The target is a DsrE family protein from a Rhodanobacteraceae bacterium, possibly a single domain of it: MRRVAVLFSRGPWRGVDTAAGIDVALALLAFDFDLQVGFIGAGVELLVATDDGDERAQRLRMVAALSHHGASRLLASRDCLQARGLVPHAIVIEPVGRSDFAAWLTEAEHVISF

The starting design is an 88-residue minibinder: SLDTIEDIAEFVLAYNVQLYRVPVPVDEAEEYVEEMTETLEELDPEEASDYEVKFRPRKKGGKDIANVYIIKKGVDLSEYEELLDDDN

Backbone model:
């Protein structure tokens, strides 16, 4: 199956673009792709729960929905998480080191970042 | 589908993609970049001006492969370049 890697590099502060990217990833699940999702840079902030329970919490729920609807892996850059002092909320996220993340991207037929 | 240059170009423009990478044979990469650039301009000349199309021969693992990138101008590529090129 053809792997498509979708990356999120911009966090909740770029709300419209990030939300559009999540919607696109959900739409890609309707195609015959092996969809996998990665989080780098500020994008790792999408993986952290917030007390406020508003738009950012909605985005965390939308990210979790990608796994429930068939995205086969959700990965986060360990370096980016550590640099920001963040611990991902959802157990389905794989924190991976730089070389494993790069190897994952090398294996993708398409890489698409939002 | 994402099978053709036109499919990819339509997708990039429709969804305001920040970066799109696809591997091609290295001896075809220059022509692929030219065709992608022309296709973006044909589809939406105003929006196409916000993108750069280029290629980099793959430094590891794939001597005969180049990575073609479609990149929105102004995107901070520092984390992308280290991950996508493999050869830091």
């Amino acid at each position: 199956m053809r792997r498509v890697a979708v990356l999120f590099s911009r966090g909740p502060w770029r709300g419209v673009d990030t939300a559009a990217g999540i919607d696109v990833a959900l739409a890609l699940l309707a195609f015959d792709f092996d969809l996998q999702v990665g989080f780098i840079g500020a994008g790792v902030e999408l993986l952290v729960a917030t007390d406020d329970g508003d738009e950012r919490a909605q985005r965390l729920r939308m990210v979790a929905a990608l796994s429930h609807h068939g995205a086969s892996r959700l990965l986060a850059s360990r370096d980016c998480l550590q640099a920001r002092g963040l611990v991902p909320h959802a157990i389905v996220i794989e924190p991976v080191g730089r070389s494993d993340f790069a190897a994952w991207l090398t294996e993708a037929e398409h890489v698409i970042s939002f | 589908s994402l099978d053709t240059i036109e499919d990819i170009a339509e997708f990039v423009l429709a969804y305001n993609v920040q970066l799109y990478r696809v591997p091609v044979p290295v001896d075809e990469a220059e022509e692929y970049v030219e065709e992608m650039t022309e296709t973006l301009e044909e589809l939406d000349p105003e929006e196409a001006s916000d993108y750069e199309v280029k290629f980099r021969p793959r430094k590891k693992g794939g001597k005969d492969i180049a990575n073609v990138y479609i990149i929105k101008k102004g995107v901070d590529l520092s984390e992308y370049e280290e991950l996508l090129d493999d050869d830091n």

The site centers on the target strand running from His110 to Phe114, which pairs with the binder's first strand through backbone hydrogen bonds. The binder's first helix rests against target Val24 and Leu28, while a loop near its C-terminus reaches a hydrophobic patch containing target Ile40, Phe101 and Leu105. All complexes here are computer models, so structures and outcomes alike are predicted, not measured. Each trial modifies the incumbent, the best design so far, and is compared with it.

Trial 1 makes the substitution Leu84Phe in the binder's C-terminal loop, where leucine only grazes target Leu105. The variant is predicted to bind better and becomes the incumbent. Phenylalanine lies against target Leu105 and Val111, while binder Tyr80 gains contact with target Leu7 and binder Pro23 with target Glu109. The larger ring probably fills hydrophobic space that leucine leaves open.

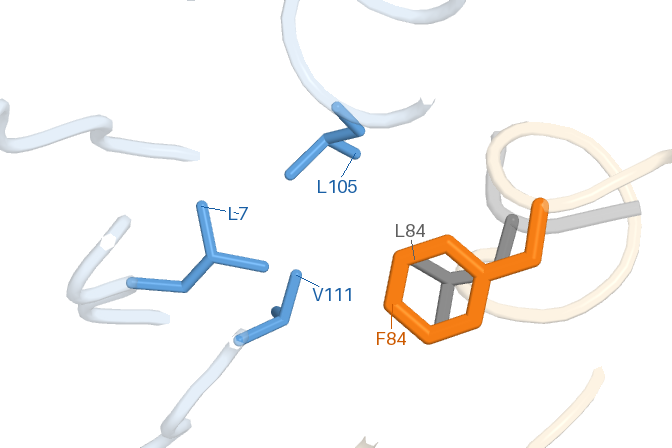
Leu84Phe beside target Leu7, Leu105 and Val111, with the old side chain gray, the new one orange and target residues blue. Throughout, dashed lines are the polar contacts of just the one model drawn; only those that persist from model to model count as bonds in the text.

Trial 2 tests Asp86Met, further along the loop, where aspartate has no lasting contact with the target. Predicted binding strength is about level with the incumbent, which stays. Methionine finds no partner either, and a hydrophobic side chain presumably offers little with nothing to cover.

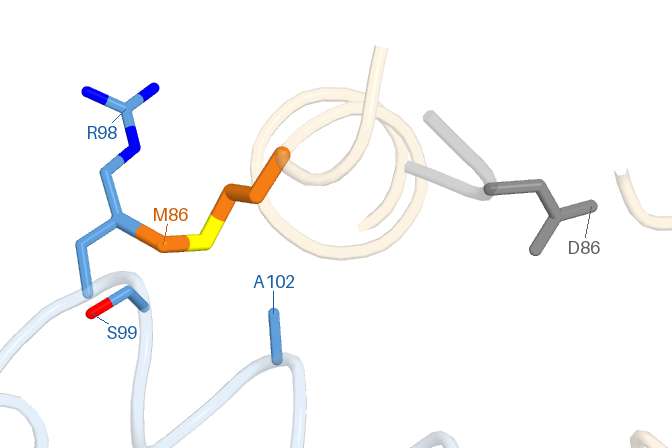
Asp86Met near target Arg98, Ser99 and Ala102, with the old binder overlaid on the new pose.

Trial 3 combines Leu2Thr and Tyr15Met. Binder Leu2, near the N-terminus, touches target Phe33, and Tyr15, in the first helix, touches target Val24. No real effect on affinity is expected, and neither substitution is kept. Threonine loses Phe33, while methionine holds Val24 and adds target Ala20, so gains and losses may cancel.

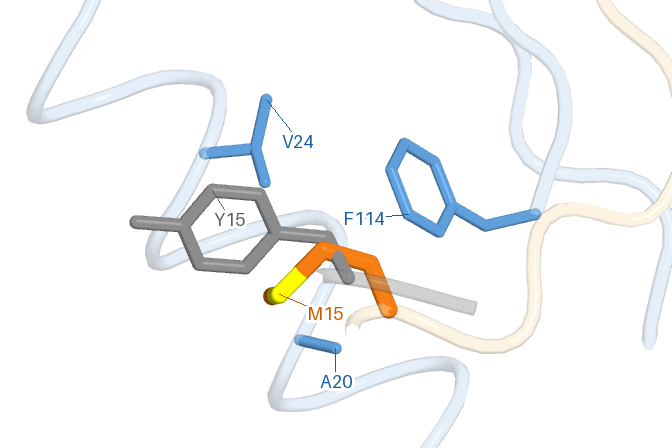
Tyr15Met with target Ala20, Val24 and Phe114.

Trial 4 brings Tyr20Arg to the binder's first strand. The tyrosine hydrogen-bonds to target His110 and lies against both it and Ile112. The predicted outcome is a steep decline, and the substitution is dropped. The variant has no reliable modeled placement, so its contacts cannot be read, but a charged group plausibly suits the nonpolar Ile112 poorly.

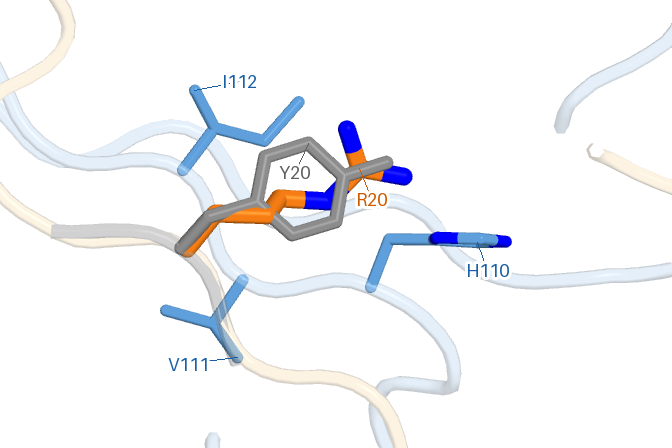
Tyr20Arg by target His110, Val111 and Ile112, with the variant overlaid on the earlier design's pose.

Trial 5 pairs Val22His with Leu83Gln. Binder Val22, on the strand, brushes target Glu109 and His110, while Leu83, in the loop, sits against target Ile40, Phe101 and Leu105. The variant is predicted to bind worse and is discarded. Histidine settles against His110, but glutamine keeps only Ile40. A polar amide on a hydrophobic patch is a likely cost, although the pair does not separate the two effects.

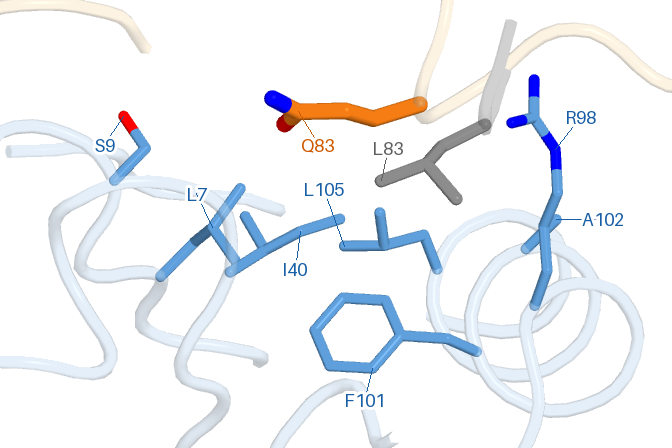
Leu83Gln among target residues including Ile40, Phe101 and Leu105.

Trial 6 tests Tyr20Met with Glu82Pro. Binder Tyr20 engages target His110 and Ile112, and Glu82, in the loop, forms a salt bridge with target Arg98. Modeled binding seems level with the incumbent, so nothing is carried forward. Methionine keeps Ile112 but loses His110, and proline trades the salt bridge for contact with target Phe101 and Ala102. Nonpolar cover for Ile112 may be enough at position 20, unless proline is masking a loss.

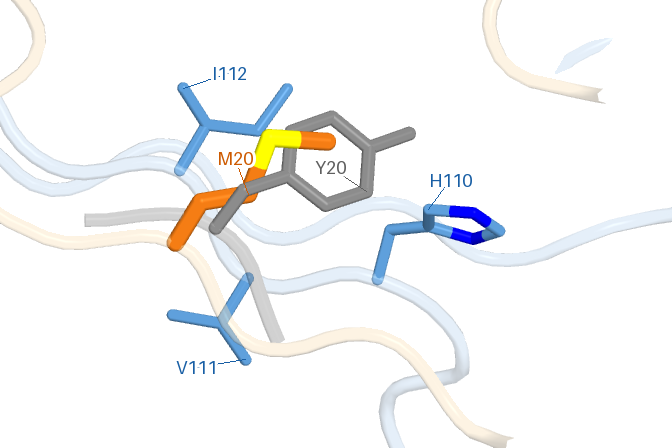
Tyr20Met with target His110, Val111 and Ile112.

Trial 7 makes Tyr20Asp, replacing the same ring that spans target His110 and Ile112. The expected effect on affinity is strongly detrimental, and tyrosine stays. Aspartate still hydrogen-bonds to His110 but no longer rests against either residue. Together with arginine and methionine, this suggests that uncharged bulk matters more here than the hydrogen bond.

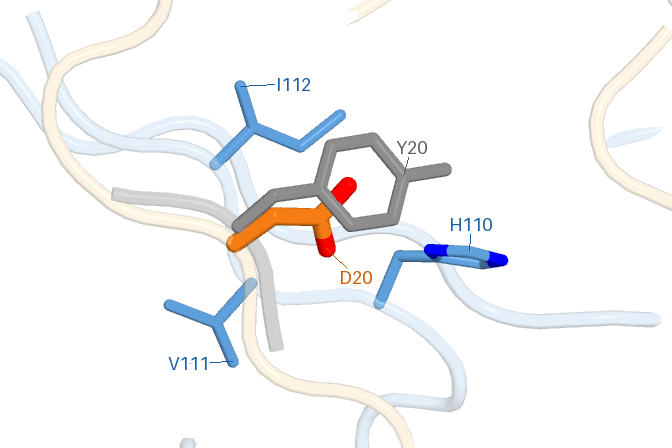
Tyr20Asp with target His110, Val111 and Ile112.

Trial 8 combines Tyr15Val and Val22Lys. Binder Tyr15 leans on target Val24, and Val22 lightly touches target Glu109 and His110. The computed outcome is a large decline, and both are dropped. The model cannot place this variant with confidence. Valine favors strands over helices, so either substitution could disturb local structure, but neither can be singled out.

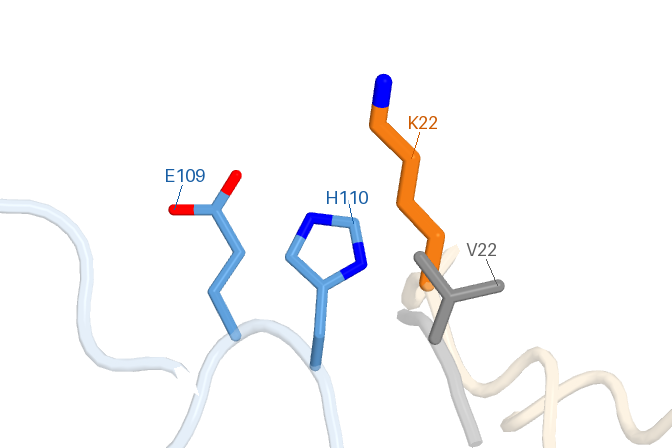
Val22Lys near target Glu109 and His110, with the variant overlaid on the earlier design's pose.

Trial 9 tests Arg21Tyr on the binder strand. Arginine hydrogen-bonds to the backbone of target Leu105 and Ala108, and also lies against target Val111, with which it pairs backbone to backbone. The variant is predicted to bind far worse and is rejected. Tyrosine retains Val111 but loses the bonds to Leu105 and Ala108, and binder Gln18 loses its backbone pairing with target Ser113. Arginine's long side chain, tipped with hydrogen-bond donors, probably reaches backbone carbonyls that a rigid ring cannot.

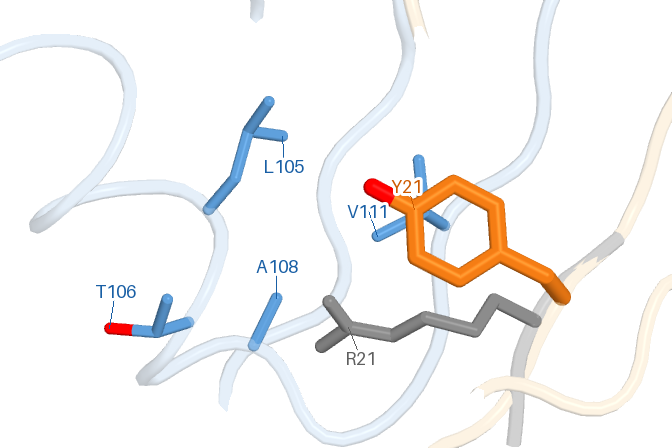
Arg21Tyr with target Leu105, Thr106, Ala108 and Val111.

Trial 10 makes Glu82Gly, at the loop residue that lies against target Arg98 and forms a salt bridge with it. Predicted binding strength is higher, and this variant becomes the incumbent. Glycine hardly meets Arg98, and binder Tyr80 loses its hydrogen bond to target Ser9, so the contacts do not explain the gain. Glycine's backbone freedom may let the loop settle more comfortably.

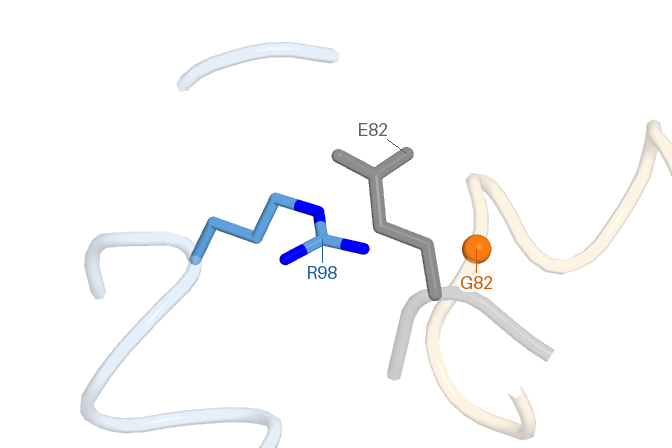
Glu82Gly beside target Arg98.

Trial 11 tests Leu83Trp, where leucine now nestles against target Ile40, Phe101, Ala102 and Leu105. The expected effect on affinity is detrimental, so leucine stays. Tryptophan keeps Ile40 and Phe101 and reaches target Ser77 and Arg98, but leaves Ala102 and Leu105. The bulky ring appears to fit the patch less well, exchanging nonpolar partners for polar ones.

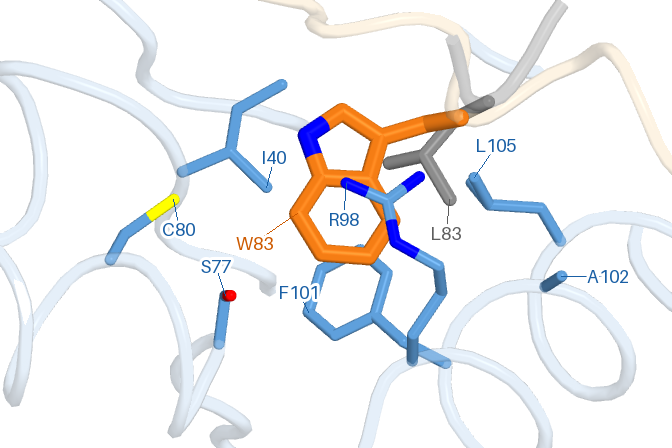
Leu83Trp among target residues including Ile40, Ser77, Arg98, Phe101 and Leu105.

Trial 12 pairs Leu83Met with Phe84Tyr. Binder Leu83 occupies that same patch, and Phe84 now touches target Leu7, Leu105 and Val111. The predicted outcome is a decline, and neither is kept. Methionine shifts to Leu105 and Val111, while tyrosine makes no stable contact. Its hydroxyl may be hard to bury among hydrocarbon side chains, though methionine could share the blame.

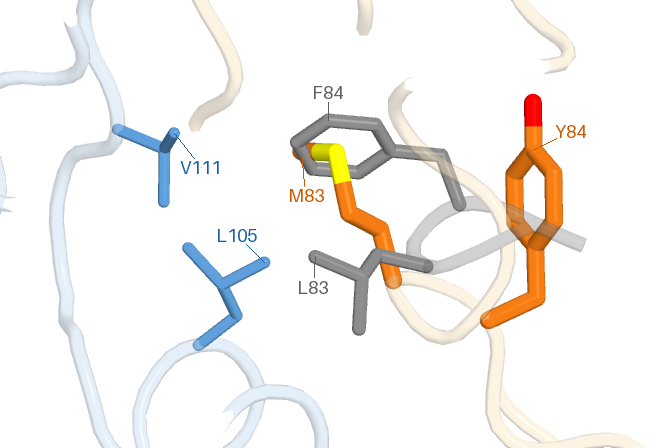
Leu83Met and Phe84Tyr with target Leu105 and Val111, the old binder overlaid on the new pose.

Trial 13 makes Asp87Val at the binder's tail, where aspartate holds no persistent target contact. The variant shows no predicted gain or loss, and the incumbent stands. Valine also stays clear of the target, which probably explains why the change matters so little.

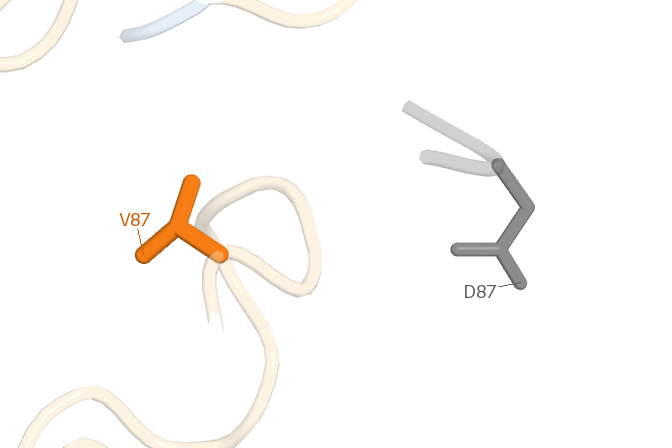
Asp87Val, with the old binder overlaid on the new pose and no target residue near enough to draw.

Trial 14 combines Glu79Leu and Phe84Tyr in the loop. Binder Glu79 skims target Ser9, Arg10, Ile40 and Gly41, and Phe84 rests on target Leu7, Leu105 and Val111. Modeled binding seems weaker than the incumbent's, and both are dropped. Leu79 makes only glancing contact, Tyr84 again disengages, and binder Leu83 loses target Ile40 and Phe101. Tyr84 is the common suspect in this trial and trial 12, although it is never tested alone.

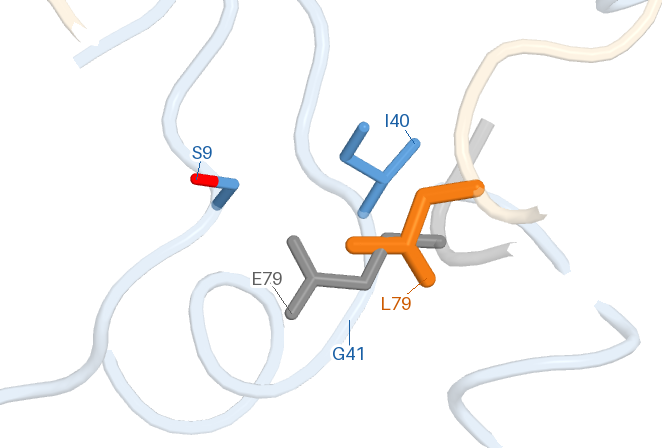
Glu79Leu by target Ser9, Ile40 and Gly41, with the old binder overlaid on the new pose.

Trial 15 pairs Tyr15Asn with Leu19Met. Binder Tyr15 touches target Val24, and Leu19, on the strand, pairs through its backbone with target Ser113. The expected effect on affinity is beneficial, and both substitutions enter the incumbent. Asparagine still touches Val24, methionine keeps the pairing and also lies against Ser113, and binder Gln18 gains a hydrogen bond to target Arg10. A snugger fit along the strand may be responsible, but the credit belongs to the pair.

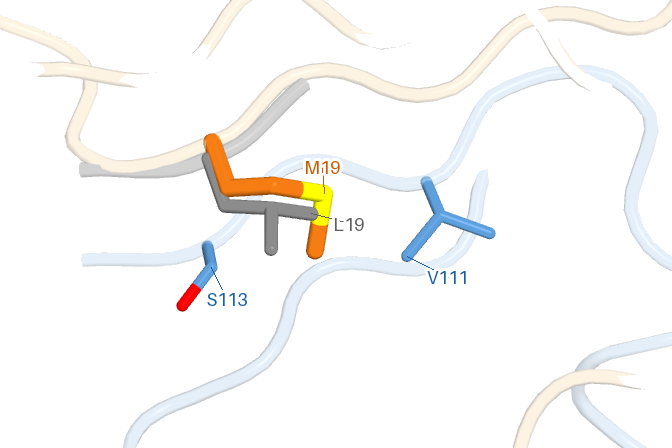
Leu19Met with target Val111 and Ser113.

Trial 16 tests Asp3Glu with Glu81Arg. Binder Asp3, near the N-terminus, forms a salt bridge with target Arg2, and the backbone of loop residue Glu81 hydrogen-bonds to target Arg98. The computed outcome is essentially no change, so neither is adopted. Glu3 only brushes Arg2, while Arg81 preserves the bond to Arg98. A backbone bond can survive a reversal of side-chain charge, which may explain the tolerance.

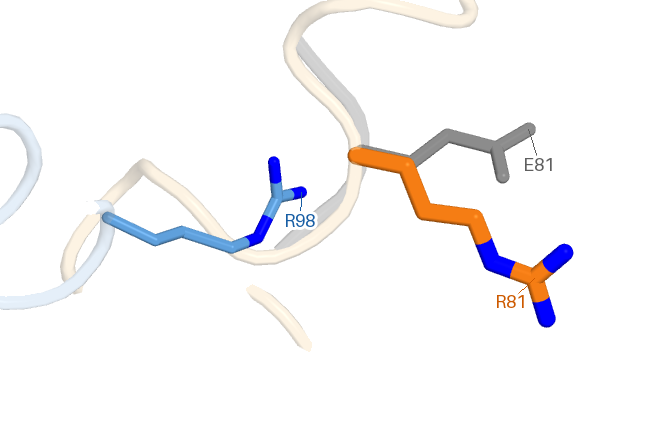
Glu81Arg beside target Arg98.

Trial 17 makes Arg21Phe, at the arginine that touches target Val111 and bonds to the backbone of target Leu105 and Ala108. The variant is predicted to bind worse and is discarded. Like tyrosine, phenylalanine keeps Val111 but loses the bonds to Leu105 and Ala108, and binder Gln18 loses its hydrogen bond to target Arg10. Both rings point to the value of arginine's hydrogen-bonding tip.

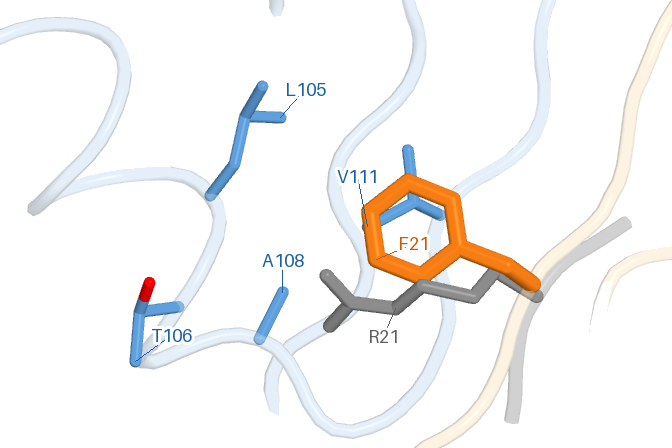
Arg21Phe with target Leu105, Thr106, Ala108 and Val111.

Trial 18 tests Glu79Trp, where glutamate now rests against target Gly41. Predicted binding strength is about level with the incumbent, which is retained. Tryptophan reaches target Leu7, Ser9, Ile40 and Ser113, but binder Tyr80 loses Leu7 and Ile40. The new ring seems to take over surface that its neighbor already covers.

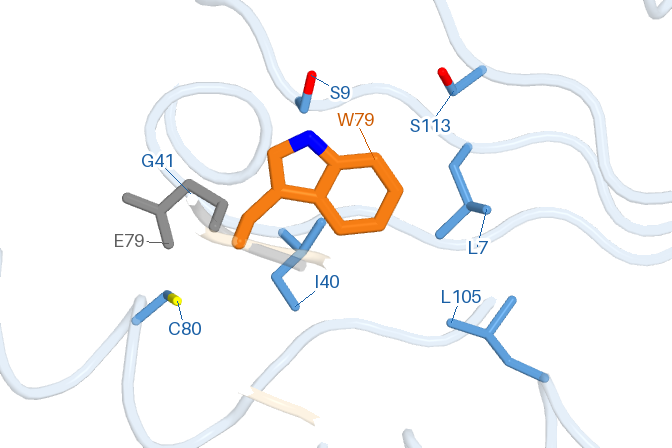
Glu79Trp among target residues including Leu7, Ser9, Ile40 and Ser113.

The best design overall comes from trial 15 and carries Tyr15Asn, Leu19Met, Glu82Gly and Leu84Phe. Its interface is modeled with confidence, and it is predicted to bind far better than the start.

Its sequence is: SLDTIEDIAEFVLANNVQMYRVPVPVDEAEEYVEEMTETLEELDPEEASDYEVKFRPRKKGGKDIANVYIIKKGVDLSEYEGLFDDDN

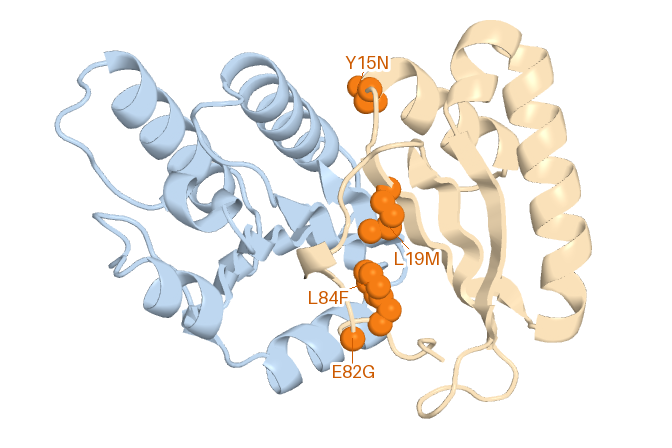
The final complex, with the target pale blue, the binder pale orange and side chains that differ from the start as orange spheres.

For this target, the predictions favor a binder strand paired with target Val111 and Ser113. On that strand, position 20 suits a large uncharged side chain over target Ile112, preferably tyrosine, and position 21 suits arginine, which reaches the backbone of target Leu105 and Ala108. Met19 is favored together with Asn15. Binder Phe11 and Val17 supply further nonpolar contact with target Ile112, though neither is varied.

In the C-terminal loop, the predictions favor leucine at 83 against target Phe101 and Leu105, phenylalanine at 84 against target Leu105 and Val111, and flexible glycine at 82, with Tyr80 covering target Leu7 and Ile40. They disfavor charge at 20, aromatic rings at 21 and tryptophan at 83. On the weaker evidence of paired substitutions, they also disfavor glutamine or methionine at 83, tyrosine at 84, and Val15 combined with Lys22. Hydrophobic side chains at 86 or 87, where they miss the target, bring no predicted benefit.